# Mutating a minibinder against a Planctomycetia PIN domain-containing protein

The target is a PIN domain-containing protein from Planctomycetia, and the sequence used here may be just one domain of it.

Target sequence: MNWSLIDPGVIRTWIICETGSRWLAAVRRFGPEMFPTDLIPKVASARQDEILATLNLSEPSIVLREVRRDSLAAHCDSLARSTASDPQTLQIIACHQLTLREQWCLTPFPVAAMIQHPEELPRLTHMIHLHFARWTQSID

The site has two neighboring stretches. One includes helical residues L72, A73, C76, D77, A80 and R81, with R69 in a loop. The other includes helical residues R101, E102, W104, C105 and T107, followed by P108 and F109 in a loop.

The binder is a helical minibinder of 68 residues, with this starting sequence: SEEEIIDKIVKKYSKEIKEVAKEYKKSGSAAALFKLQMKLPDKELFFLADILKKEGLDKLIEKLESRL

In silico complex, binder last:
Amino acid sequence: MNWSLIDPGVIRTWIICETGSRWLAAVRRFGPEMFPTDLIPKVASARQDEILATLNLSEPSIVLREVRRDSLAAHCDSLARSTASDPQTLQIIACHQLTLREQWCLTPFPVAAMIQHPEELPRLTHMIHLHFARWTQSID
Amino acid sequence: SEEEIIDKIVKKYSKEIKEVAKEYKKSGSAAALFKLQMKLPDKELFFLADILKKEGLDKLIEKLESRL
């Protein structure tokens, strides 16, 4: 492909908060097919306490949080503080061996999806398209 | 009723709720509240989650603290 002929797309951030790199690898594998063709995913890792500081509130983004039992309370705290201030962020929860009861602790927050396995990521494609379309169709 | 459920939680966990309120006032963090929530029976857990969803974090902590 001739790089001088490539029309640069609009960059949109996908933040991954996890232990290890399992979800980062999956998002890099499936991400290109999950984004609208005119958007370029910029995938970045962040620690739990860096998520809010890493977000650019002037543009839509995605945050995927791997939640384990020992990090559940911290993620609930982070989500409770972010829900009033950032409607342009799509929150996806990757449950790591959470019981149904532990998953219910997350239900007060406006999370878009709770998934268990990286192979479920392609199922979110339509949701991701709608999220970005909501924020890019406007002439305002 | 909401007041009866809140009173039950506060009577059993008054020490923890004092620490939650103190930490929240000092740092804005409610992590201790969410740790406490995981210890509660299902009825109380769902009830607190419902208040959190409908009224937000500030109001939930205010309701708990007011019953100390």
């Amino acid at each position: 492909m001739n790089w001088s002929l490539i029309d640069p797309g609009v960059i949109r951030t996908w933040i991954i908060c996890e232990t290890g790199s399992r979800w980062l690898a999956a998002v890099r594998r499936f991400g290109p097919e999950m984004f609208p063709t005119d958007l370029i995913p910029k995938v970045a890792s962040a620690r739990q306490d860096e998520i809010l500081a890493t977000l650019n509130l002037s543009e839509p983004s995605i945050v995927l949080r791997e939640v384990r039992r020992d990090s559940l309370a911290a993620h609930c705290d982070s989500l409770a503080r972010s829900t009033a201030s950032d409607p342009q962020t799509l929150q996806i929860i990757a449950c790591h061996q959470l019981t149904l009861r532990e998953q219910w602790c997350l239900t007060p927050f406006p999370v878009a999806a709770m998934i268990q396995h990286p192979e479920e990521l392609p199922r979110l494609t339509h949701m991701i398209h709608l999220h970005f379309a909501r924020w890019t169709q406007s002439i305002d | 009723s909401e007041e009866e459920i809140i009173d039950k939680i506060v009577k059993k966990y008054s020490k923890e709720i004092k620490e939650v309120a103190k930490e929240y006032k000092k740092s804005g963090s409610a992590a201790a509240l969410f740790k406490l929530q995981m210890k509660l029976p299902d009825k109380e857990l769902f009830f607190l989650a419902d208040i959190l969803k409908k009224e937000g974090l500030d109001k939930l902590i205010e309701k708990l603290e007011s019953r100390l």

All structures and binding outcomes here come from computed predictions of the interface, and none is measured. Each mutant is made from the best design so far, called the template, and compared with it.

## F34K

What happens when lysine replaces F34 in the binder's second helix?

F34K is predicted to be very harmful, and the template stays as it is. The phenylalanine ring lies against target residues A73, C76, D77, A80 and F109, spanning both stretches of the site. The mutant cannot be placed reliably on the target, so its contacts are unknown. A likely cause is the cost of burying a charge on this largely nonpolar patch, together with the loss of the ring.

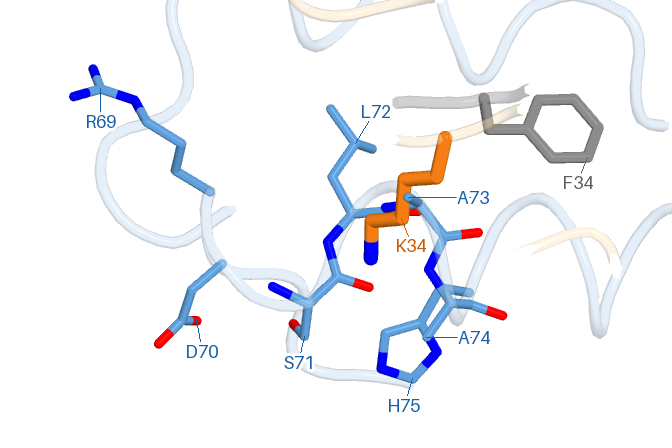
F34K is laid onto the template's pose near target residues R69 to H75, with the old side chain gray, the new one orange and the target's residues blue. In every panel, a dashed line is a polar contact in that particular model; the text counts only contacts that most of the models share.

## F46Y

How does tyrosine fare in place of F46, in the binder's third helix?

F46Y is computed to be strongly unfavorable and is dropped. Both rings rest against the target's W104, so the contacts do not explain the result. Tyrosine adds only a hydroxyl, which may lack room or a hydrogen-bonding partner here.

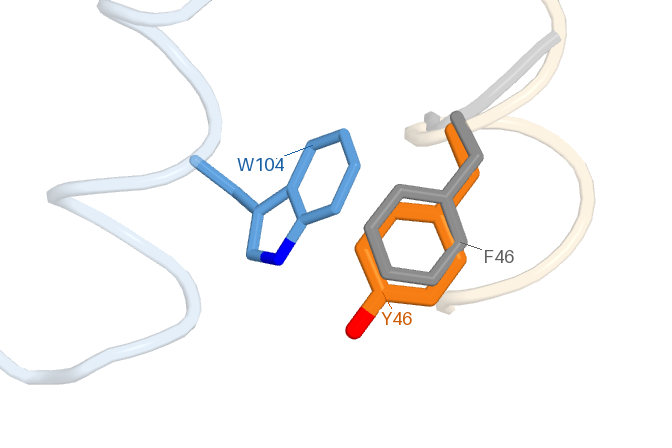
F46Y is shown beside the target's W104.

## F34Y

What does the same added hydroxyl do at binder position 34?

F34Y is predicted to be severely damaging, so phenylalanine stays. The original ring sits between the target's A73 to A80 stretch and F109, whereas the mutant has no dependable modelled placement. Being aromatic is evidently not enough, and the patch may be too snug or too nonpolar for a hydroxyl at the ring's tip.

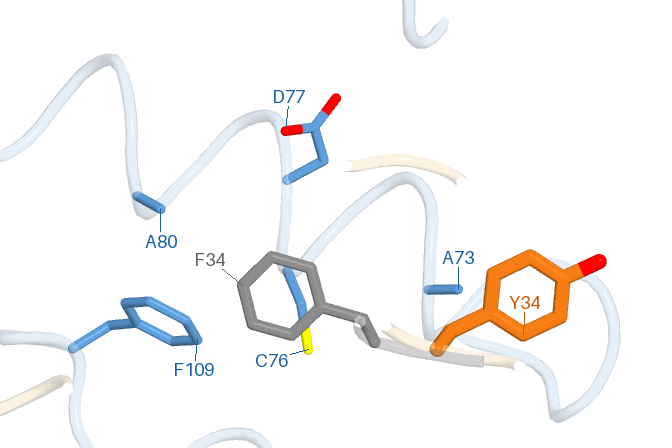
F34Y is overlaid on the template's pose, with target residues A73, C76, D77, A80 and F109.

## L45P

What follows from exchanging L45, in the binder's third helix, for proline?

L45P is predicted to be highly harmful and is set aside. Leucine leans on the target's R101, which proline hardly reaches. R101 also loses its hydrogen bond to the backbone of binder M38 and its salt bridge to binder D42. Proline lacks the backbone NH that a helix uses for hydrogen bonding, so it plausibly distorts this region as well as removing nonpolar surface.

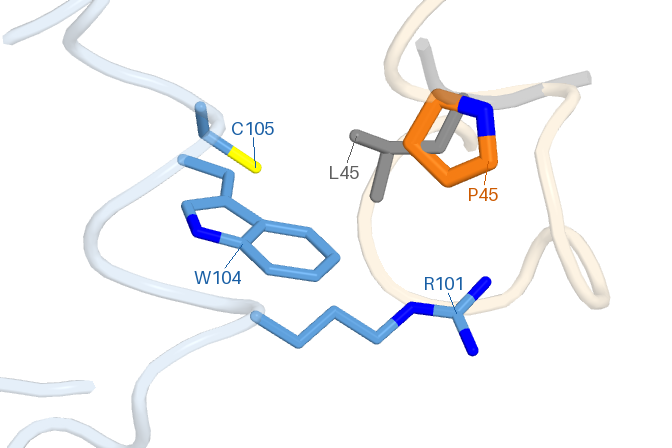
L45P appears with target residues R101, W104 and C105.

## E19K

What is the effect of reversing the charge at E19, in the binder's first helix?

E19K is predicted to be helpful, and this mutant becomes the template. Neither glutamate nor lysine keeps up any contact with the target, so the contacts offer no explanation. Longer-range electrostatics or an effect on the binder's own fold could be responsible.

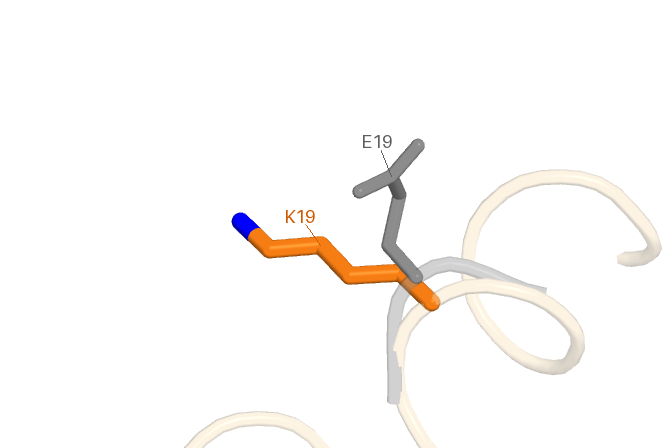
E19K is shown with no target residue near enough to be drawn.

## A49L

How does the design respond when A49, in the binder's third helix, grows into leucine?

A49L is predicted to be advantageous, and it joins E19K in the template. Alanine meets only the target's P108. Leucine keeps that contact and extends to W104 and C105. The longer nonpolar side chain probably fills space that the methyl group leaves open, shielding more of this hydrophobic surface from water while still suiting a helix.

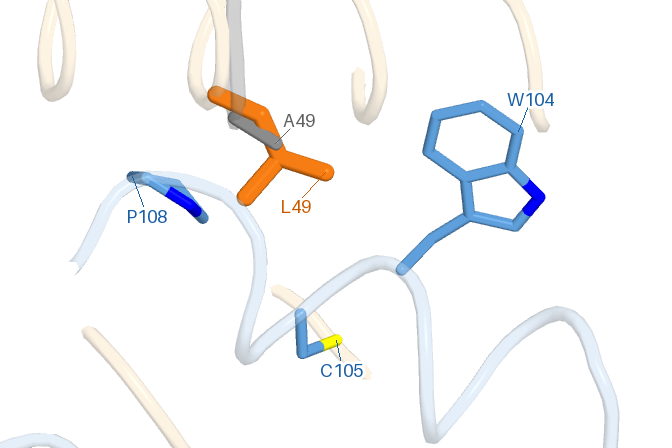
A49L is drawn with target residues W104, C105 and P108.

## F34I

What if binder position 34 stays nonpolar but becomes isoleucine?

F34I is computed to be highly unfavorable, leaving the template unchanged. In the current template, phenylalanine contacts the target's A73, C76, D77 and F109, and isoleucine retains only A73 and C76. Binder M38 gives up L72 and its backbone hydrogen bond to R101 while gaining E102, and binder L49 loses C105. The short, branched side chain seems unable to span the site to F109, and its neighbors appear to shift in response.

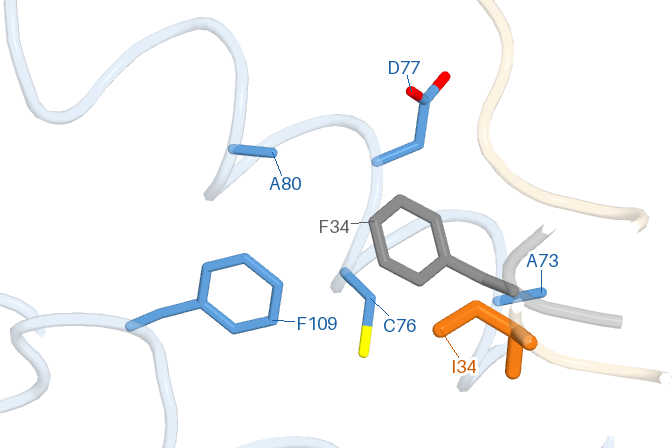
F34I is shown among target residues A73, C76, D77, A80 and F109.

## F34L

Where does leucine stand as a replacement for the binder's F34?

F34L is predicted to be harmful, though less so than F34I, and it is not kept. Leucine holds on to the target's A73 but trades C76, D77 and F109 for L72 and C105. Binder M38 loses L72 and its backbone hydrogen bond, settling against R101, E102 and C105, while binder L49 again parts from C105.

The alternative packing may compensate in part. Taken together, the substitutions at position 34 suggest a need for both the reach of a flat ring and an entirely nonpolar side chain.

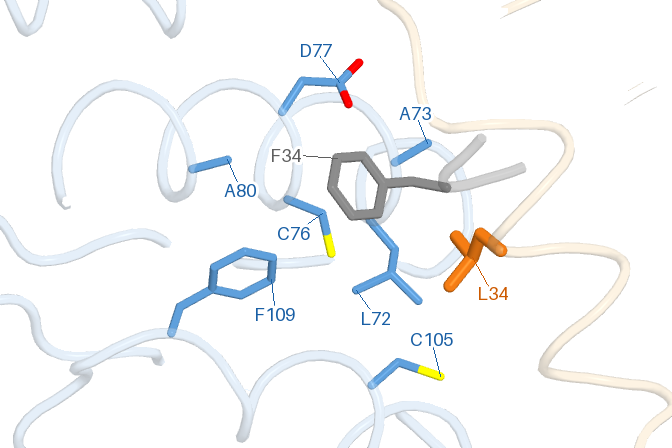
F34L appears with target residues L72, A73, C76, D77, A80, C105 and F109.

## A30R

What does arginine do in place of A30, in the loop before the binder's second helix?

A30R is predicted to be very damaging, and alanine remains. The backbone hydrogen bond from position 30 to the target's D77 survives, and arginine adds contact with D77 and F109. However, binder S29 loses its hydrogen bond to D77, and binder F34 slips from C76 and D77 toward L72. A positive charge near an aspartate looks attractive, but this bulky side chain probably crowds F34 out of its preferred position.

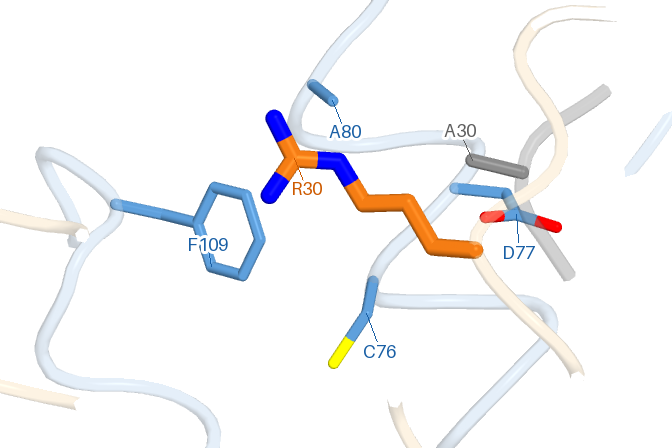
A30R is drawn beside target residues C76, D77, A80 and F109.

## L52I

How does the design fare when L52, in the binder's third helix, changes to its isomer isoleucine?

L52I is predicted to be tolerated, but with no gain the template keeps leucine. Leucine touches the target's P108 and F109, and isoleucine only P108. The contact with F109 appears dispensable from this position, perhaps because binder F34 also covers that residue.

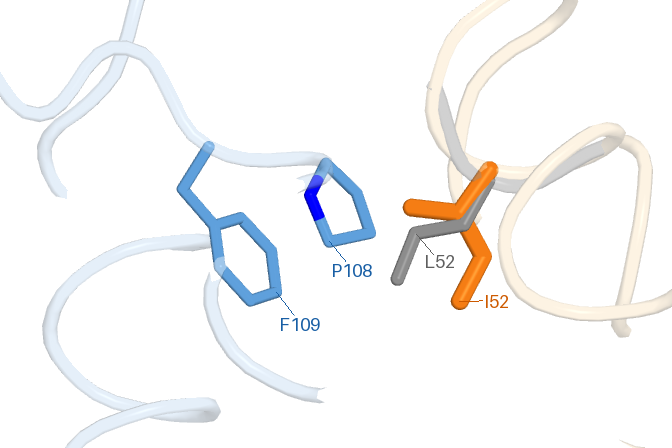
L52I is shown with the target's P108 and F109.

## D42E

What comes of lengthening D42, in the binder's third helix, to glutamate?

D42E is computed to be neutral and is not carried forward. Aspartate forms a salt bridge with the target's R101, while glutamate, despite its identical charge, only grazes it. The bridge seems to contribute little, as often happens when water can solvate both charges about as well as they satisfy each other.

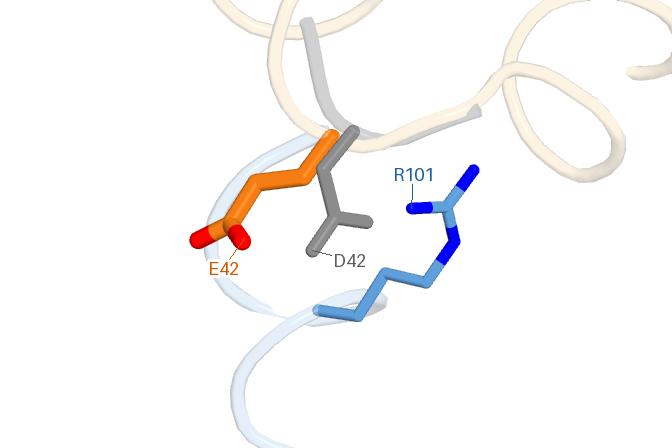
D42E appears next to the target's R101.

## L40K

What happens when lysine takes the place of L40, in the loop before the binder's third helix?

L40K is predicted to be severely harmful, so the template stands. Position 40 keeps its backbone hydrogen bond to the target's R101, but R101 loses the salt bridge with binder D42 and its contact with binder L45. New contacts form between binder F46 and R101, and between binder M38 and the target's A73. Leucine may therefore act as a nonpolar brace that positions the loop and third helix, a job for which charged lysine is poorly suited.

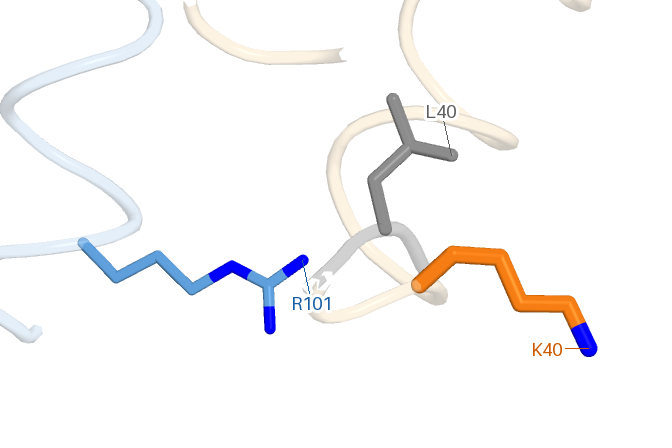
L40K is drawn with the target's R101.

## D42I

What if the binder's D42 gives up its charge and becomes isoleucine?

D42I is predicted to be harmless, and it leaves the template as it is. The salt bridge to the target's R101 gives way to a glancing contact. This agrees with D42E, and it suggests that losing the bridge does not by itself account for the large predicted penalties of L45P and L40K.

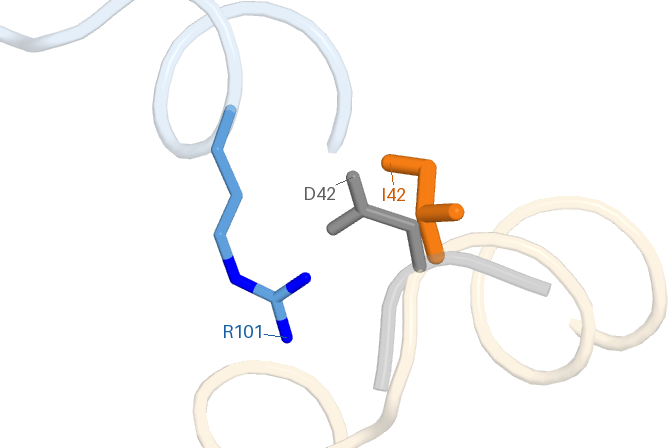
D42I is shown beside the target's R101.

## A31N

How does polar asparagine fare at A31, in the binder's second helix?

A31N is computed to be neither favorable nor unfavorable, and alanine is retained. In the template, alanine only brushes the target's A73 and D77. Asparagine makes a hydrogen bond to the backbone of the target's A74. That bond may merely repay the ones to water that both groups give up in forming it.

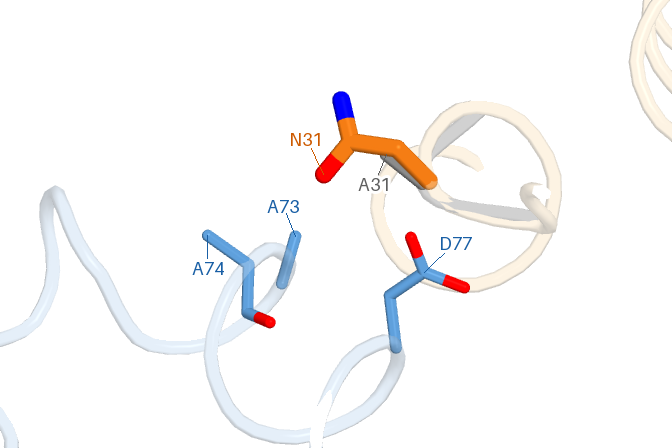
A31N appears with target residues A73, A74 and D77.

## M38E

What results from placing glutamate at M38, in the binder's second helix?

M38E is predicted to be tolerated, without displacing the template. Methionine lies against the target's L72, and its backbone forms a hydrogen bond with R101. Glutamate makes only marginal contact with R69, A73 and R101. Either the original contacts matter little, or attraction to the nearby arginines offsets their loss. The penalties of F34I and F34L thus more plausibly stem from the missing ring than from the accompanying changes at M38.

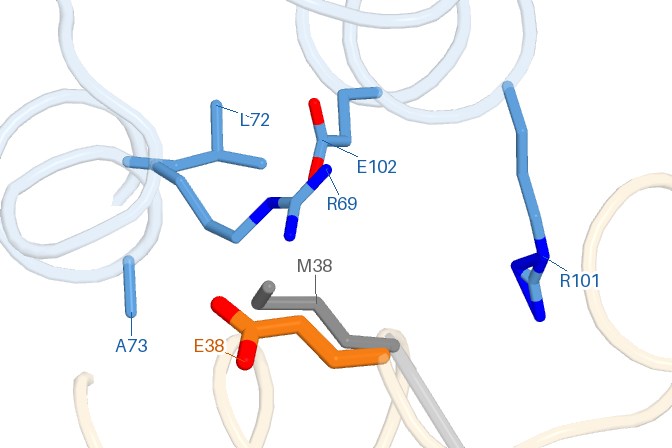
M38E is drawn among target residues R69, L72, A73, R101 and E102.

## S29E

What is the effect of glutamate at S29, in the loop before the binder's second helix?

S29E is computed to be neutral, and serine stays. Serine's hydrogen bond to the target's D77 disappears, and glutamate just skims D77 and R81. The bond appears to be optional, although the positive charge of R81 may offer some compensation. This fits the idea that A30R suffers mainly from disturbing F34.

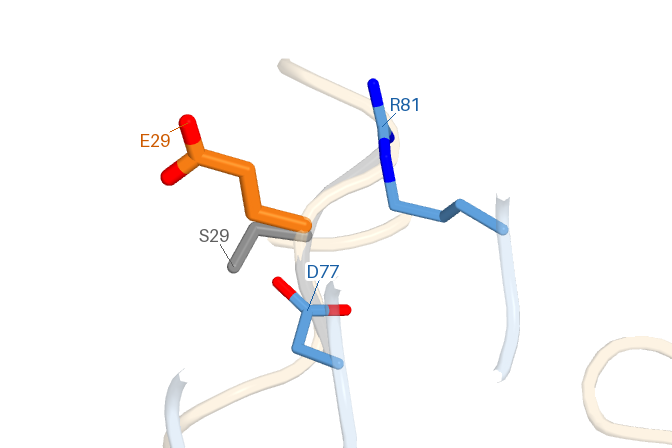
S29E is shown with the target's D77 and R81.

## The final design

The best design carries E19K and A49L, and it is predicted to bind far better than the starting design, with a confidently modelled interface.

Final sequence: SEEEIIDKIVKKYSKEIKKVAKEYKKSGSAAALFKLQMKLPDKELFFLLDILKKEGLDKLIEKLESRL

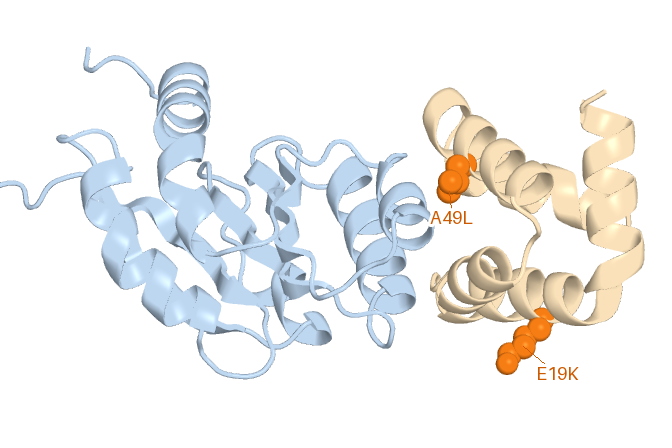
The whole final complex is shown with the target pale blue, the binder pale orange and the side chains changed by E19K and A49L as orange spheres.

## What this target wants from a binder

The predictions favor a closely fitted nonpolar interface. Binder position 34 calls for phenylalanine, reaching from the target's A73, C76 and D77 across to F109. Position 46 favors phenylalanine over tyrosine against W104, and position 49 favors leucine over alanine against W104, C105 and P108. Leucine is also the preferred residue of those tried at position 45, beside R101 and C105, and at loop position 40. Position 52 accepts leucine or isoleucine at P108, which binder K53 also touches, although K53 is untested. Away from the interface, lysine is favored over glutamate at position 19, for reasons the contacts do not reveal.

Binder positions 29, 31, 38 and 42 are more forgiving, and gaining or losing a hydrogen bond or salt bridge there makes little predicted difference. The changes to avoid, by these predictions, are a charge or a smaller aliphatic side chain at 34, a hydroxyl on the ring at 34 or 46, proline at 45, lysine at 40, and bulky arginine in place of the small alanine at 30.